The target is an S9 family peptidase from Bacteroidota, possibly just one domain of it.

Target sequence: MKLEDYNLPSWKEGKFRRQKRIDKYRILLLSIDRTVPPPREGRKNLIAVDEFDNIIWIADLPTEIYDSYYEMKYKDGVIYGRSSNSHIAEIDPITGKILKKYMVR

Starting binder: SSAAQDAALLRELEALAERFLKGDIFEGEFYMQVVELYERLSSEANKKYLFKQYARYAEMRERRDSSFADEDDEEAEEERRRQ

A model of the two together, with the target as the first chain:
């Protein structure tokens, strides 16, 4: 699937809030319009694309209901996504799978 | 009436936001209570208003919580710690 074809609910003008280049691919935190209520299942707005904008993976959300990511950083080989529901998800940059998740204050 | 109940719920939002901005409740607690208010509101206009206000409060807090910094600031941060 190409990035341009990704159907993200309330994707704010196709923009990225954060972007991190890792080798030949990019980790993208897609901007969401937070003034629009999310669907109950949330918005999976943390993704990876290759150099041709093919989606490599889409990260799951750390909680089941109304969640989305609003911050992301890459440190020591791990992606840290911070969710609206006060969770950090530590995400494998190669597979996009959550390695661990925990509530923060 | 439904309008009166929605008005009361929107007043609860403002009380929650005040506590959130003071640090009396944390982001996750605030968000889940906002979601609860959203589900209880009857008017679609009021549901939109609720999330419009939530987005404003959340952004205010995110600006204050810039300690989740990107890696471009990592080197400067380490230098400050050494001082």
């Amino acid at each position: 699937m190409k990035l341009e074809d990704y159907n993200l609910p309330s994707w704010k003008e196709g923009k990225f809030r954060r972007q991190k280049r890792i080798d030949k691919y990019r980790i993208l935190l897609l901007s969401i319009d937070r003034t629009v209520p999310p669907p109950r299942e949330g918005r999976k707005n943390l993704i990876a694309v290759d150099e041709f904008d093919n989606i490599i993976w889409i990260a799951d959300l750390p909680t089941e209901i109304y969640d989305s990511y609003y911050e992301m950083k890459y440190k020591d080989g791990v992606i840290y996504g911070r969710s609206s529901n006060s969770h950090i998800a530590e995400i494998d940059p190669i597979t996009g799978k959550i390695l661990k998740k925990y509530m923060v204050r | 009436s439904s309008a009166a109940q929605d008005a009361a719920l929107l007043r609860e939002l403002e009380a929650l936001a005040e506590r959130f901005l003071k640090g009396d409740i944390f982001e996750g607690e605030f968000y889940m209570q906002v979601v609860e208010l959203y589900e209880r509101l009857s008017s679609e206009a009021n549901k939109k208003y609720l999330f419009k206000q939530y987005a404003r409060y959340a952004e205010m807090r995110e600006r204050r919580d810039s300690s989740f910094a990107d890696e471009d600031d990592e080197e400067a941060e380490e230098e400050r710690r050494r001082q």

Nothing here was tested at the bench: all structures and effects on binding are a model's predictions.

Versus the starting binder, F26->E with F51->M is predicted to bind far better. Loop residue F26 had no stable partner, while E26 hydrogen-bonds to the target's S86 and rests against N85 and M103. On helix 3, M51 keeps the phenylalanine's contacts with target T35 and P38 but lets go of P37. The pose shifts, bringing binder V35 and Y38 against target P38. Neither mutation can take sole credit, and this variant becomes the parent.

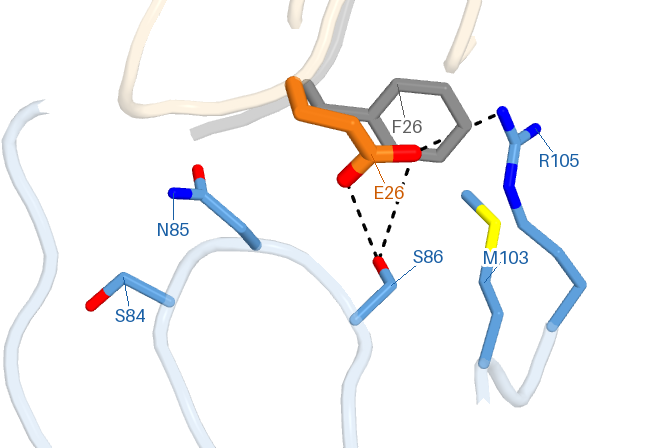
F26->E near target N85, S86 and M103, with the old side chain overlaid in gray, the new one in orange and target residues in blue. Only one of the repeated predictions is pictured each time, with dashes for its possible hydrogen bonds; the text follows the consensus of the predictions, so the two can differ.

The model's output for A55->G with D65->L is greatly impaired binding, with no reliable pose. In the parent, A55 sits against target R34 and D65 makes a backbone hydrogen bond to target R82. Glycine may loosen helix 3, and leucine removes a negative charge near an arginine, but either could be responsible. The parent stays.

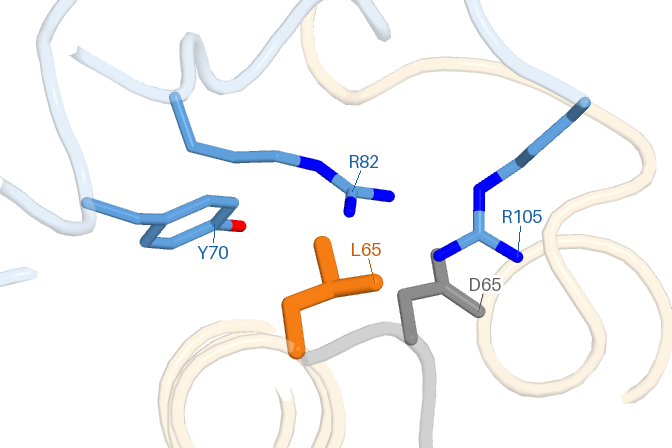
D65->L near target Y70, R82 and R105.

What D73->Y does to predicted binding is essentially nothing. On helix 4, D73 forms a salt bridge with target R18 but also lies near the like-charged target E71. Tyrosine gives up both and only grazes target K73, so the lost attraction and repulsion may cancel. It is not kept.

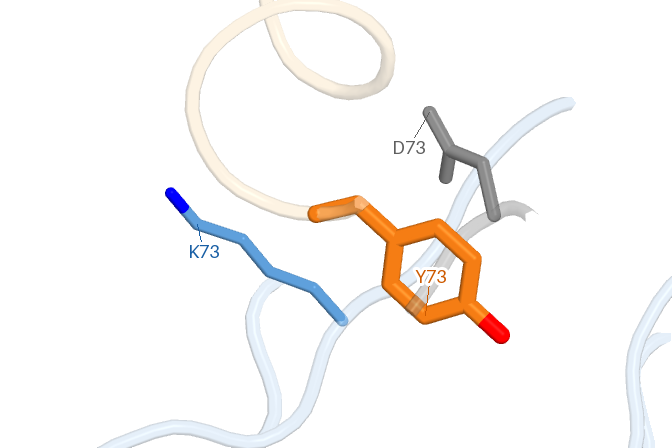
D73->Y, overlaid, beside target K73.

At a glance, M32->E seems to help binding in the model. The methionine on helix 2 lay against target Y66, while glutamate just brushes I65. These contacts don't explain the gain, though an acid may suit a surface rich in arginines. This is the new parent.

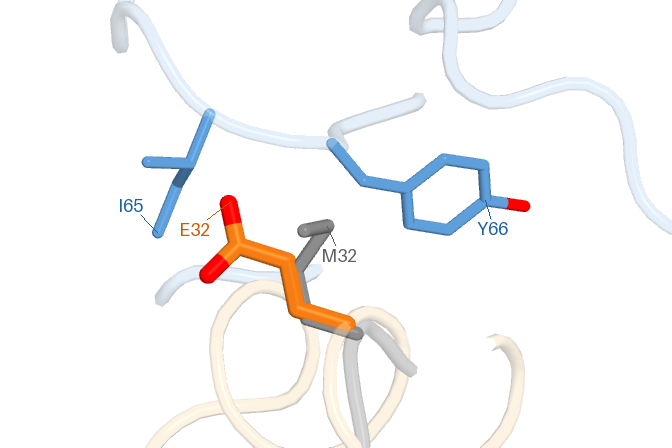
M32->E beside target I65 and Y66.

Adding E77->L should make binding no different, the model says. Neither side chain at this helix 4 position holds on to the target, and the parent is unchanged.

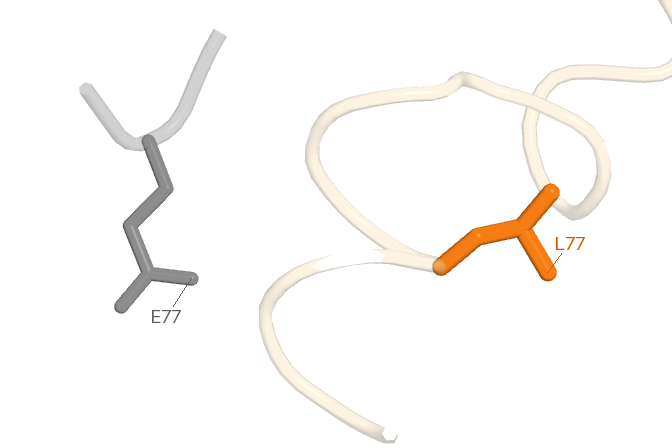
E77->L, overlaid, with no target residue close enough to draw.

Versus the parent, V35->A with E62->Q is predicted to bind far worse. On helix 2, alanine loses valine's contact with target P38. On helix 3, Q62 still lies against target Y70 but, being uncharged, forfeits the salt bridges to R17 and R34. Binder E27 also loses its hydrogen bond to target S84. New contacts at binder Y31 and E32 don't compensate. Either mutation could be costly, and both are dropped.

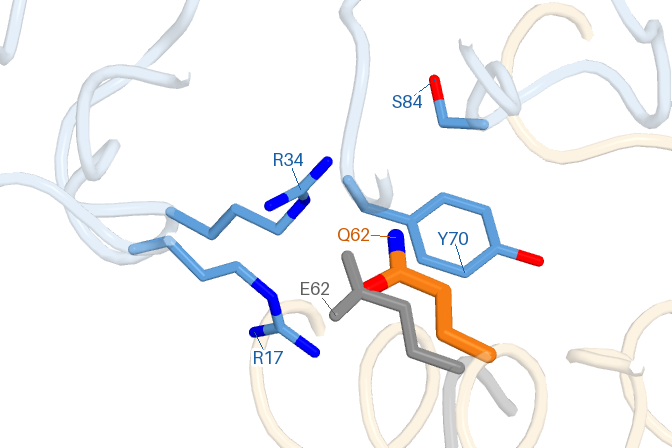
E62->Q among target R17, R34, Y70 and S84.

For E26->Q with Y54->F, the model returns sharply impaired binding. Locally little changes: Q26 retains the contacts with target N85, S86 and M103, and F54, on helix 3, still leans on target R34. Farther off, binder V35 and Y38 leave target P38, and binder E39 loses its salt bridge to R40. The pair is discarded, with the cause unresolved.

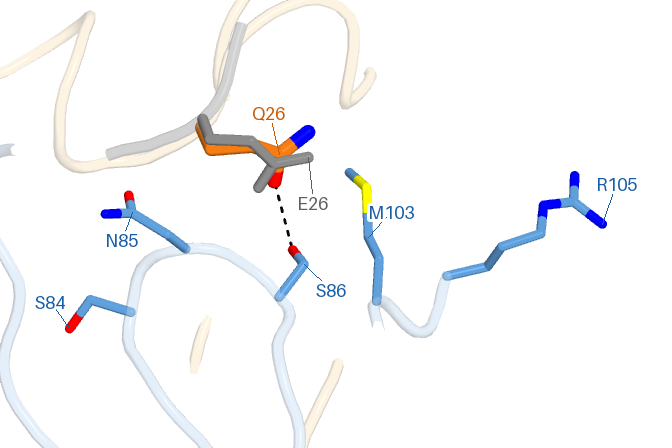
E26->Q near target N85, S86 and M103.

The predicted effect of F30->L is to improve binding. Neither residue makes lasting contact with the target, but binder E36, farther along helix 2, gains a salt bridge to target R40. Perhaps the smaller side chain lets the helix settle differently. This variant takes over as parent.

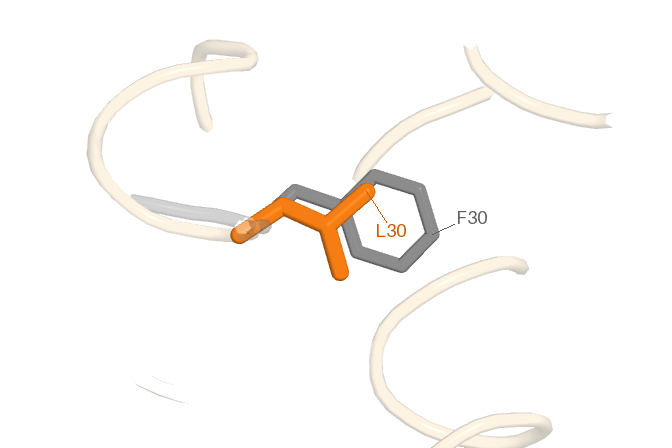
F30->L, with no target residue near enough to show.

A first look at E32->R suggests it badly hurts modelled binding. Arginine reaches target Y66, but the pose shifts: binder Y31 loses its hydrogen bond to the backbone of target P39, and binder V35 parts from P38 and R40. A positive charge near target R40 is plausibly unwelcome. E32 stays.

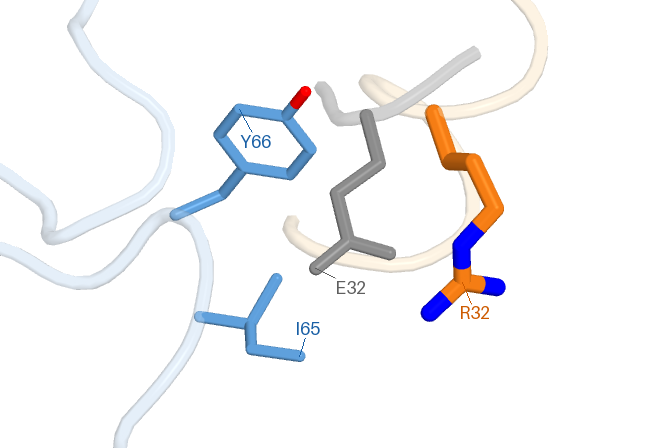
E32->R beside target I65 and Y66.

Making E26->L and E32->L together should leave predicted binding about the same. L26 still touches target N85 but cannot hydrogen-bond to S86, while L32 gains contact with target Y66. A loss and a gain may offset each other, or neither acid may be essential. The parent is retained.

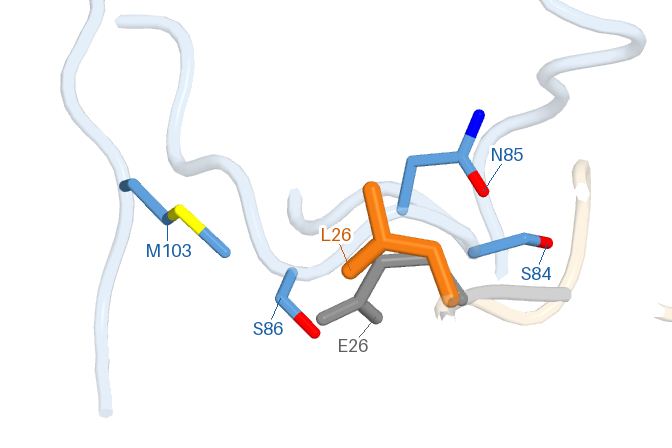
E26->L near target N85, S86 and M103.

Compared with the parent, K52->L is expected to bind about equally well. On helix 3, leucine turns a glancing contact with target T35 into a fuller one, apparently too little to matter. It is not adopted.

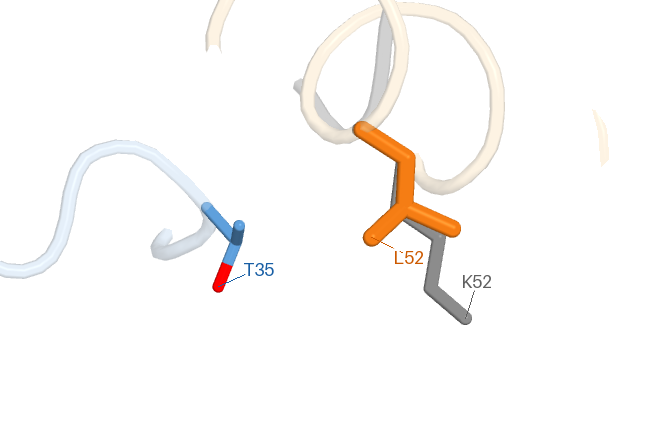
K52->L beside target T35.

The model's verdict on E29->T is essentially unaltered binding. Both residues only skim target I65 from helix 2, so the charge seems dispensable. The parent stands.

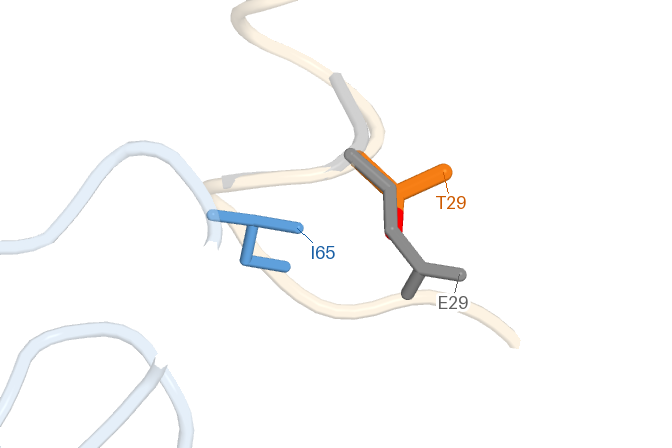
E29->T beside target I65.

What Y54->A does to predicted binding is reduce it steeply. Removing the ring ends this position's contact with target R34. Binder E27 and Y31 also lose their hydrogen bonds to target S84 and P39, and new contacts elsewhere don't make up for it. The tyrosine may help seat the whole binder, and it stays.

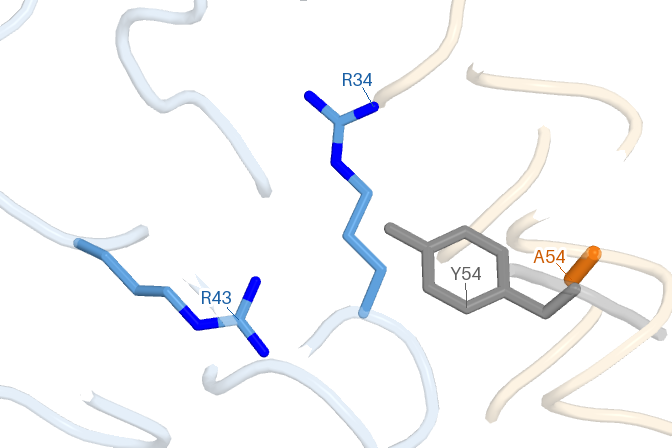
Y54->A near target R34 and R43.

On a quick read, Y54->H seems to hurt modelled binding a great deal. Histidine still lies against target R34, and the only contact lost is between binder V35 and target R40, which hardly explains so large a drop. Simply having a ring here appears insufficient, and Y54 remains.

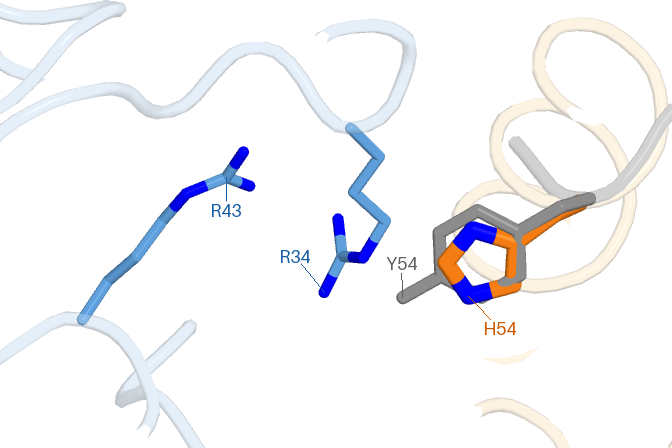
Y54->H near target R34 and R43.

Introducing E74->Q is expected to make no real difference to binding. This helix 4 position has no persistent target contact with or without its charge, so the parent carries on.

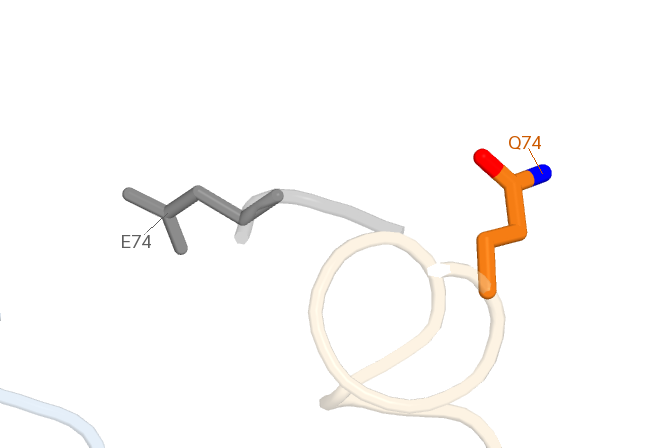
E74->Q, overlaid, with no target residue within drawing range.

Against the parent, Y54->R is predicted to bind much worse. Arginine hydrogen-bonds to the backbone of target R34, but replaces the ring lying against that residue with a like charge. Despite some new contacts, binder Y31 loses its bond to target P39, and binder V35 leaves P38 and R40. The mutation is rejected.

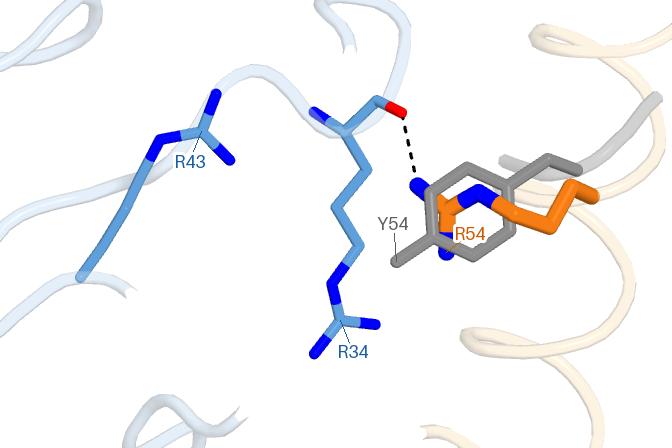
Y54->R near target R34 and R43.

For E32->D, the model reports little change in binding. The shorter acid keeps the charge and loses the faint touch on target I65, suggesting that contact contributes little. The parent keeps E32.

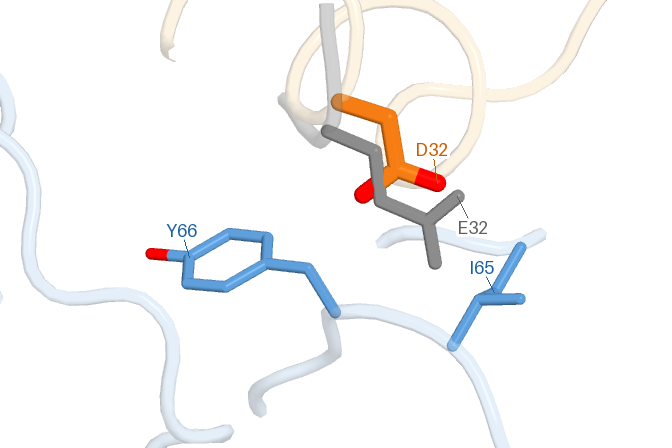
E32->D near target I65 and Y66.

On its own, E26->Q does essentially nothing to predicted binding, and is not kept. Glutamine preserves the contact with target N85 and the hydrogen bond to S86, so the charge looks unnecessary. This points to Y54->F as the likely problem in the earlier pair, although the parent has since gained L30. Tyrosine's hydroxyl may therefore matter, though the contacts don't show how.

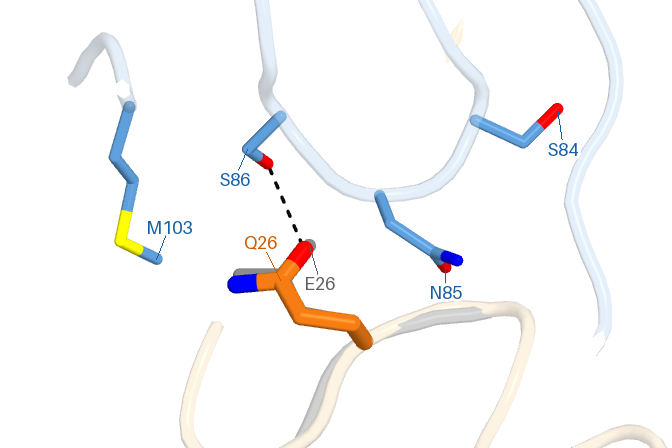
E26->Q near target N85, S86 and M103.

The best design overall carries F26->E, F30->L, M32->E and F51->M. It is predicted to bind far better than the start, with a confidently modelled interface.

Final binder: SSAAQDAALLRELEALAERFLKGDIEEGELYEQVVELYERLSSEANKKYLMKQYARYAEMRERRDSSFADEDDEEAEEERRRQ

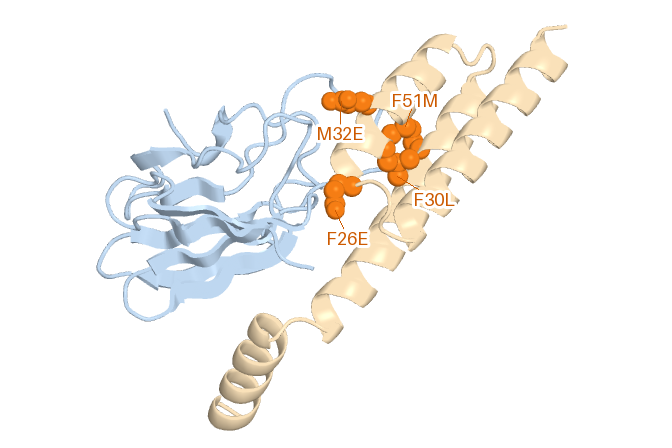
The final complex, with the target in pale blue, the binder in pale orange and the mutated side chains as orange spheres.

The predictions favor a binder that meets this target's arginines with acids and covers its proline-rich loop with nonpolar and aromatic side chains. Binder E62 pairs with target R17 and R34, E27 with R34, and E36 with R40. Binder Y31, V35, Y38 and M51 cover the target's loop from T35 to R40, while Y54, A55 and A58 lie against R34. Binder E26, E27, G28 and R61 hydrogen-bond to the target's S84 to S86 stretch. Many of these roles are read from the modelled structure alone.

Position 54 most clearly wants one residue, tyrosine, as every variant replacing it fares far worse. Position 26 accepts glutamate or glutamine, position 32 does well with either acid, and leucine beats phenylalanine at 30. Positions 29, 52, 73, 74 and 77 tolerate the changes tried. The predictions argue against arginine at 32, against shrinking V35 while neutralizing E62, and against combining glycine at 55 with leucine at 65.